# Point mutations in a nanobody designed against Metallibacterium acetolactate synthase

The starting design is a 124-residue nanobody (VHH) modelled against a strand and a neighbouring helix of acetolactate synthase from Metallibacterium. The target sequence may represent a single domain of the enzyme.

Target sequence: MIQRLHVTLLDVEGALQRLLGTAERRGFHVLQLHAEVGAGAVCTVALTLEGARDAELLRRQLERLHEVREVSLAPE

Starting design: QVQLQESGGGLVQAGGSLRLSCTTSGRTSSIKVLSWFRQAPGEEREFVGAILVRLGFRYYADSVKGRFTISRDNAKNTFYLQMNSLKTEDTAVYYCAAGTSGEISINAEAYNYWGQGTQVTVSS

Residues are numbered sequentially along each chain, not by an antibody scheme. In CDR3, Gly102 and Ile104 form main-chain hydrogen bonds with Ala35 and Leu33 of the target strand, while Glu103 hydrogen-bonds to target Gln32. In CDR2, Leu55 rests on target Val37, Tyr59 meets target Val30, and Phe57 lies between the helix and the strand. Framework Lys65 forms a salt bridge with target Glu24.

All structures and effects reported here are computed predictions, not measurements. Each step applies one mutation to the baseline, the best design up to that point.

## Step 1: F57Y

F57Y in CDR2 is predicted to be harmful. Phe57 contacts target Leu16, Gln17, Leu20 and Leu33, whereas the tyrosine variant cannot be placed reliably on the target. The added hydroxyl may be costly to bury among these leucines.

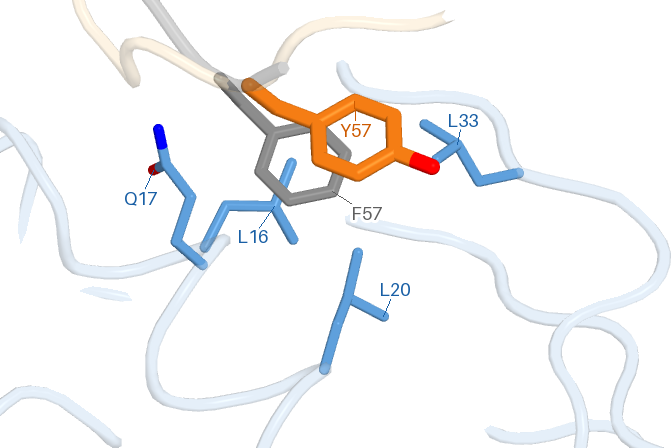
F57Y beside target Leu16, Gln17, Leu20 and Leu33, with the old side chain gray, the new one orange and target residues blue. Here and below, any dashes link polar atoms that lie close in one sampled model; the text counts only contacts that most of the models share.

## Step 2: L34M

L34M in CDR1 is predicted to be harmless. Neither leucine nor methionine makes a consistent contact with the target, which probably explains the lack of effect. With no gain, the mutation is not kept.

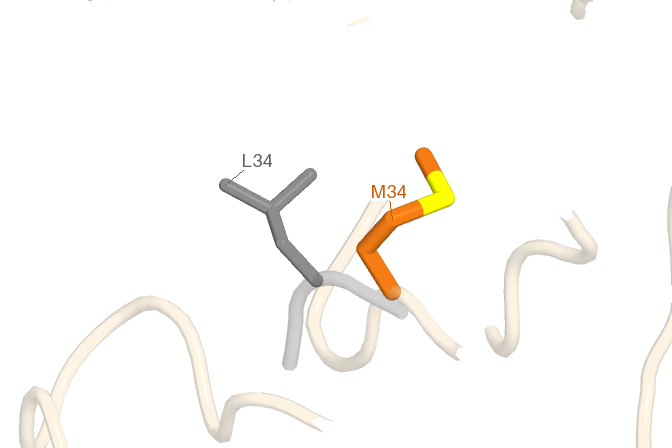
L34M in the binder, with no target residue near enough to draw.

## Step 3: E103Q

Predicted binding is about the same with E103Q in CDR3. Glutamine still lies against target Gln32 but lacks the hydrogen bond that glutamate makes to it. Neither that bond nor the negative charge seems essential in this baseline, which retains Glu103.

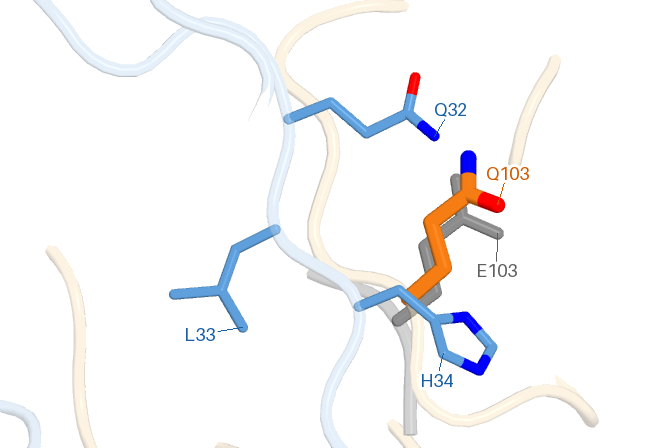
E103Q with target Gln32, Leu33 and His34.

## Step 4: F57W

F57W is expected to hurt. The fit of Phe57 between helix and strand gives way to an uncertain binding mode. Tryptophan is probably too bulky, and together with step 1 this suggests a site matched to a plain phenyl ring.

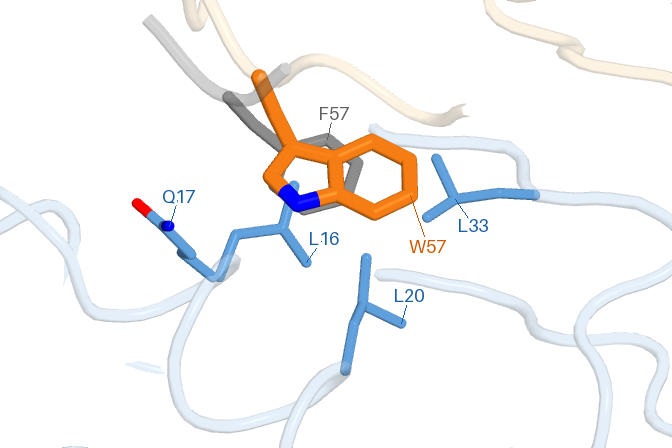
F57W among target Leu16, Gln17, Leu20 and Leu33.

## Step 5: L55V

L55V in CDR2 is predicted to destabilize the complex. Leu55 makes a nonpolar contact with target Val37, and the variant has no dependable docked position. Valine is shorter and branches closer to the backbone, so it may fill this space less well.

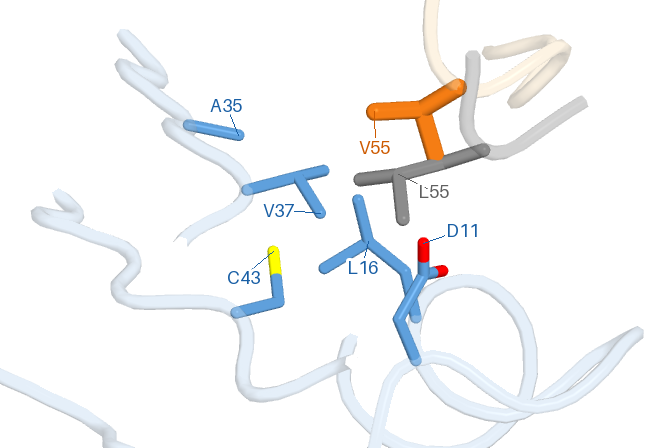
L55V near target Asp11, Leu16, Ala35, Val37 and Cys43.

## Step 6: E103K

The charge reversal E103K leaves predicted binding essentially unchanged. Like glutamine, lysine keeps the contact with target Gln32 and loses the hydrogen bond. Charge at this position appears to matter little in the starting design, which remains the baseline.

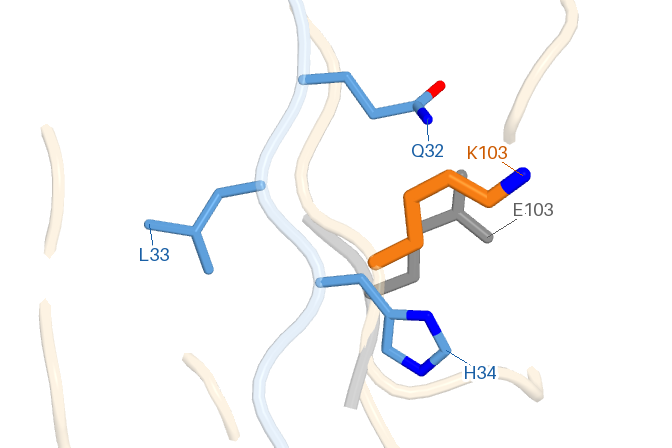
E103K alongside target Gln32, Leu33 and His34.

## Step 7: I104P

Predicted binding is weaker with I104P in CDR3. Ile104 pairs its backbone with that of target Leu33, and no reliable complex emerges for the variant. Proline has no amide hydrogen and restricts the backbone, either of which could disrupt strand pairing.

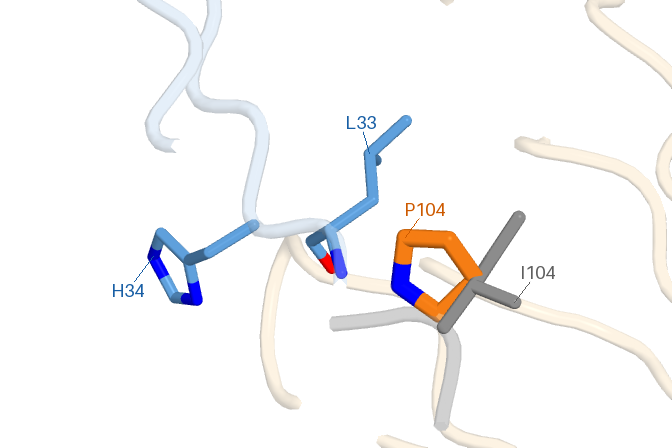
I104P laid onto the earlier design's pose, beside target Leu33 and His34.

## Step 8: Y59V

Y59V in CDR2 is predicted to be harmful. Tyr59 reaches target Val30, but with valine the position of the nanobody becomes uncertain. A small branched side chain probably cannot span the distance covered by the aromatic ring.

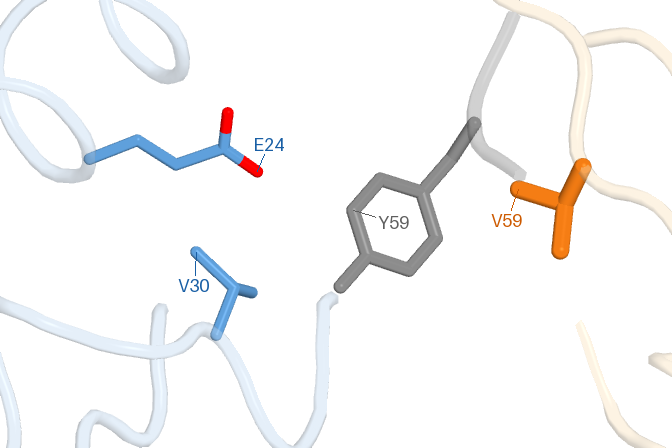
Y59V with target Glu24 and Val30.

## Step 9: L55K

L55K is expected to hurt, so the starting design remains the baseline. Leucine sits against target Val37, while the lysine variant yields no trustworthy arrangement. A charged group is likely a poor substitute in this hydrophobic contact.

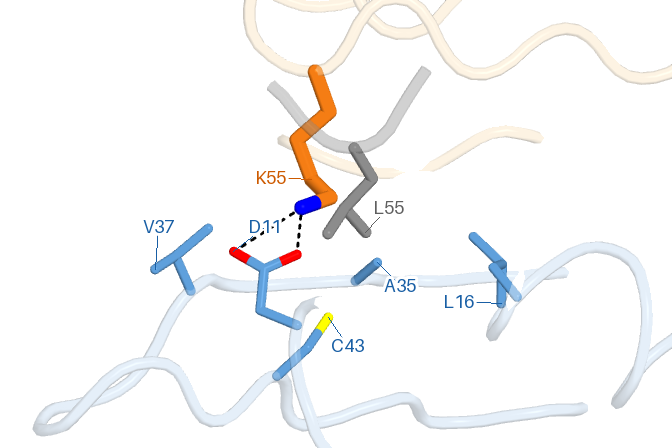
L55K near target Asp11, Leu16, Ala35, Val37 and Cys43.

## Step 10: G102K

G102K in CDR3 is predicted to stabilize the complex greatly, and it enters the baseline. Lys102 preserves the main-chain pairing that glycine has with target Ala35 and adds a backbone hydrogen bond to target His34. It also lies along target Glu36 and forms a salt bridge with it. Elsewhere, binder Arg58 gains a backbone hydrogen bond to target Gln17. The benefit plausibly comes from placing a long, positive side chain next to an acidic residue that glycine cannot reach.

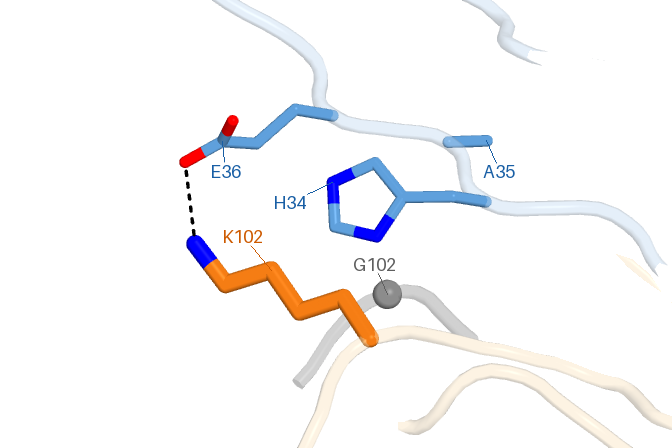
G102K beside target His34, Ala35 and Glu36.

## Step 11: R58G

R58G in CDR2 is predicted to be harmless but brings no advantage and is not carried forward. The hydrogen bond to target Gln17 uses the binder backbone and survives, suggesting that the arginine side chain is dispensable. Binder Leu55 gains contact with target Ala35, and binder Phe57 and Ile104 with target Leu33, without changing the outcome.

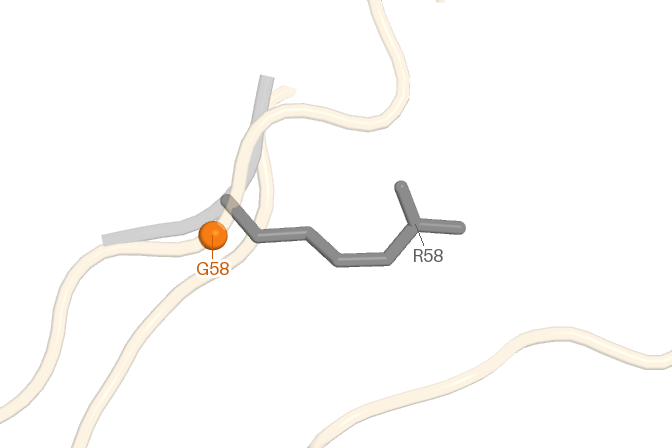
R58G in the binder, with no target residue within drawing range.

## Step 12: E103H

Predicted binding is much weaker with E103H. Histidine touches target Gln32 and His34 but loses the hydrogen bond to Gln32. Although binder Phe57 gains contact with target Leu33, binder Lys102 loses its main-chain pairing with target Ala35. Since steps 3 and 6 tolerate loss of the Gln32 bond, albeit on an earlier baseline, disturbance of the strand pairing by the ring is the likelier cause.

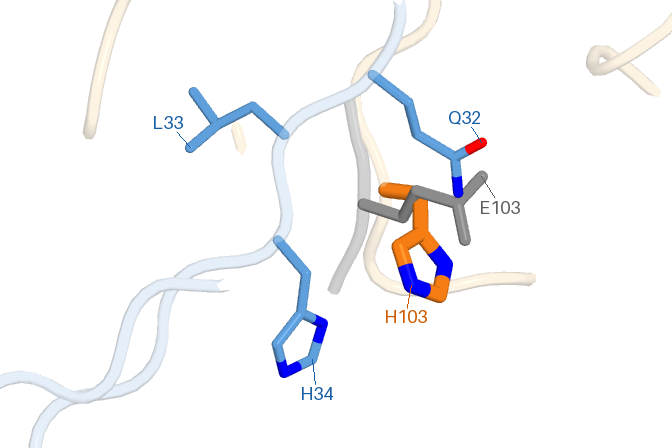
E103H with target Gln32, Leu33 and His34.

## Step 13: L55V

On the baseline carrying G102K, L55V is predicted to be strongly harmful. This time valine retains the contact with target Val37, and binder Phe57 gains one with target Leu33. These contacts do not explain the loss, though its direction agrees with step 5.

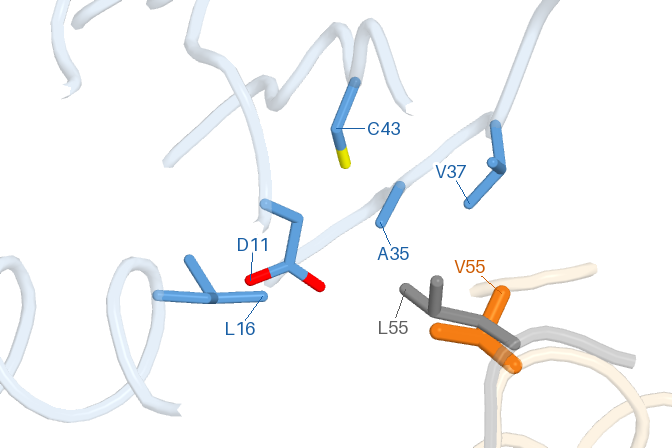
L55V with target Asp11, Leu16, Ala35, Val37 and Cys43.

## Step 14: L52N

L52N in CDR2 is expected to hurt severely. Leu52 only grazes target Leu33 and Ala35, yet the asparagine variant has no well-defined binding mode. A polar amide may be poorly accommodated next to these nonpolar side chains.

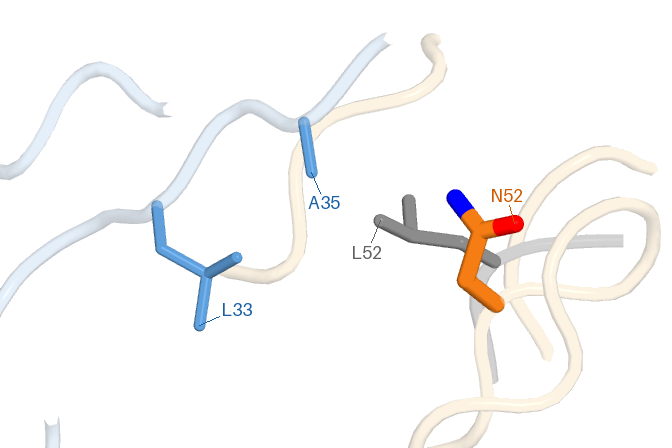
L52N facing target Leu33 and Ala35.

## Step 15: S105L

S105L in CDR3 is predicted to destabilize the complex substantially. Ser105 makes only marginal contact with target Leu31 and Gln32, and the leucine variant cannot be positioned with confidence. The larger side chain might crowd a stretch where the two backbones need to approach closely.

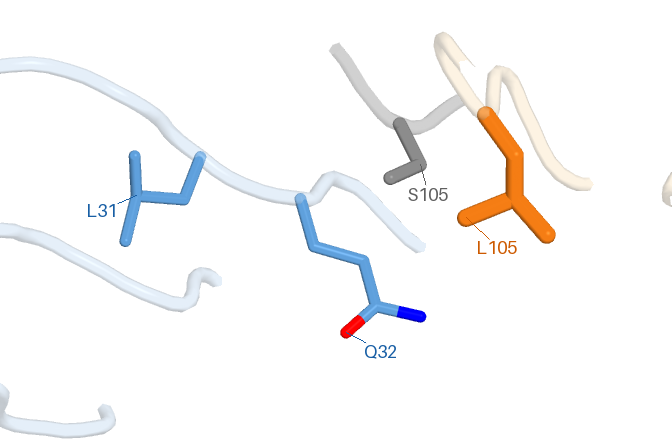
S105L next to target Leu31 and Gln32.

## Step 16: L52F

L52F is predicted to be helpful, and the baseline becomes L52F/G102K. Phenylalanine settles against target Leu33 and Ala35, which leucine scarcely reaches. Binder Phe57 also gains contact with target Leu33, while binder Arg58 loses its backbone bond to target Gln17. Read alongside L52N, this suggests a hydrophobic gap that the larger ring fills more completely.

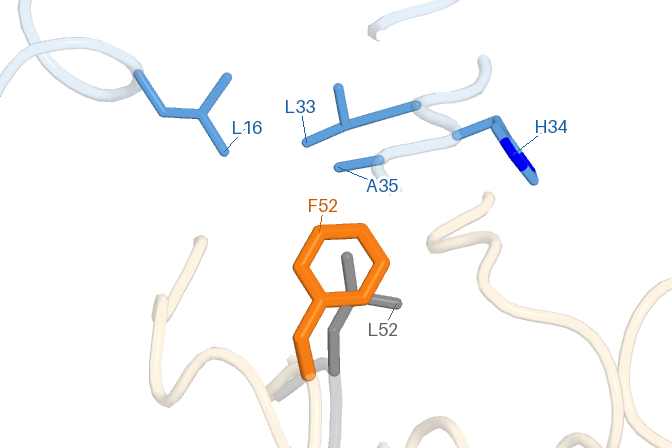
L52F with target Leu16, Leu33, His34 and Ala35.

## Step 17: E103D

Predicted binding is stronger with E103D, which is added to the baseline. Glutamate contacts and hydrogen-bonds to target Gln32 alone, whereas aspartate does both with target Gln32 and His34. The charge is the same, so the gain probably reflects geometry: the shorter side chain appears to hold its carboxylate within reach of both partners.

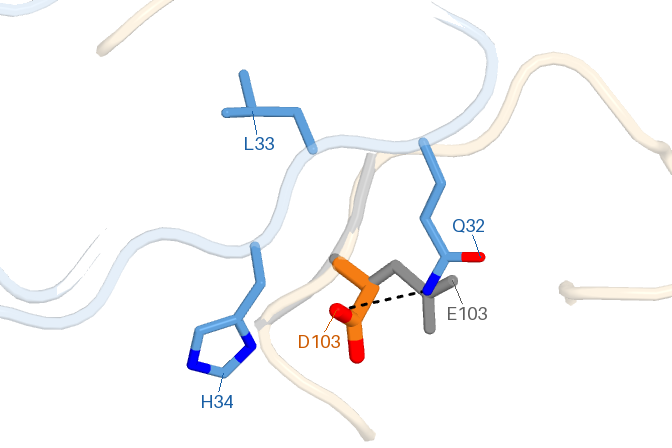
E103D beside target Gln32, Leu33 and His34.

## Step 18: I106F

I106F in CDR3 is expected to hurt considerably. Ile106 rests on target His29 and Leu31 and pairs with the backbone of the latter. Phenylalanine keeps both Leu31 interactions but trades His29 for target Val30. Binder Phe57 loses contact with target Leu33, and the salt bridge from binder Lys65 to target Glu24 disappears, suggesting that the ring shifts the nanobody as a whole.

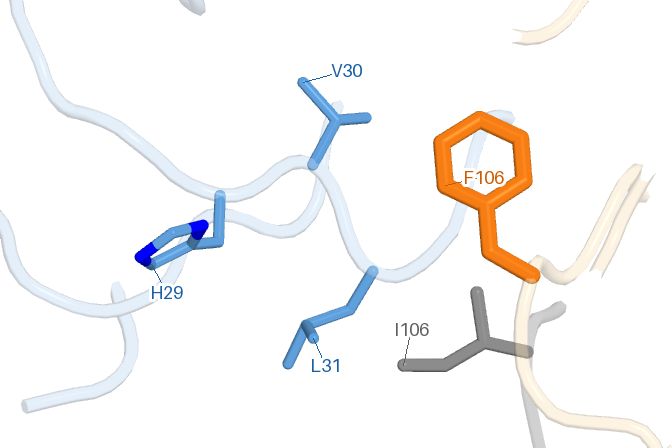
I106F against target His29, Val30 and Leu31.

## Step 19: Y59I

With Y59I, predicted binding is far weaker. In this baseline Tyr59 leans on Leu20 and hydrogen-bonds to Glu24, both in the target helix, while isoleucine makes no persistent contact. Like valine in step 8, it lacks the length and hydroxyl of tyrosine, which probably accounts for the loss.

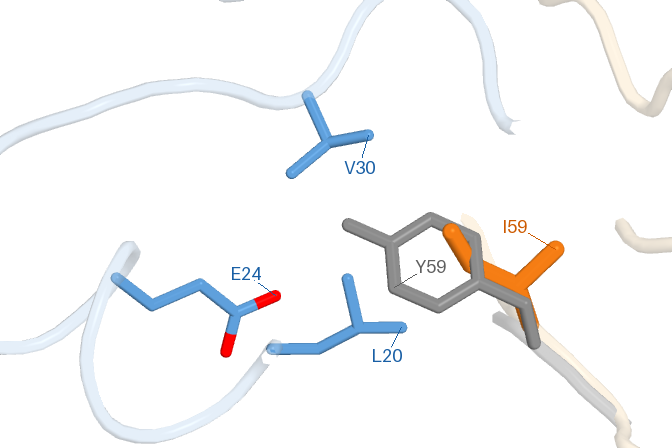
Y59I near target Leu20, Glu24 and Val30.

## The final design: L52F/G102K/E103D

The best design carries L52F/G102K/E103D. Its predicted binding is much stronger than that of the starting design, and its interface is modelled with confidence.

Final design: QVQLQESGGGLVQAGGSLRLSCTTSGRTSSIKVLSWFRQAPGEEREFVGAIFVRLGFRYYADSVKGRFTISRDNAKNTFYLQMNSLKTEDTAVYYCAAGTSKDISINAEAYNYWGQGTQVTVSS

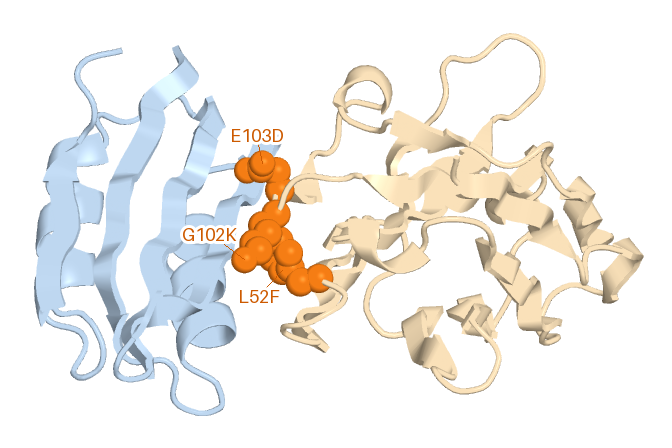
The whole final complex, with the target pale blue, the binder pale orange and the side chains of L52F/G102K/E103D as orange spheres.

## What the target wants from a binder

The predictions favor a CDR3 that runs along the target strand, with binder positions 102, 104 and 106 pairing their backbones with target Ala35, Leu33 and Leu31. Side chains build on this pairing: lysine at 102 complements target Glu36, aspartate at 103 bridges target Gln32 and His34, and isoleucine at 106 fits against target His29 and Leu31.

In CDR2, they favor phenylalanines at 52 and 57 to cover the largely nonpolar surface formed by target Leu16, Leu20, Leu33 and Ala35. Binder Tyr59 reaches the helix and shares target Glu24 with framework Lys65, whose own contribution is untested. Leucine is preferred to valine or lysine at binder position 55, although it is not among the steady contacts of the final model.

The predictions disfavor proline at binder position 104, polar replacements at 52 and 55, and short branched residues at 59. Added bulk is expected to help at 52 and 102, where there appears to be room and a suitable partner, but to hurt as tyrosine or tryptophan at 57, histidine at 103, leucine at 105 or phenylalanine at 106.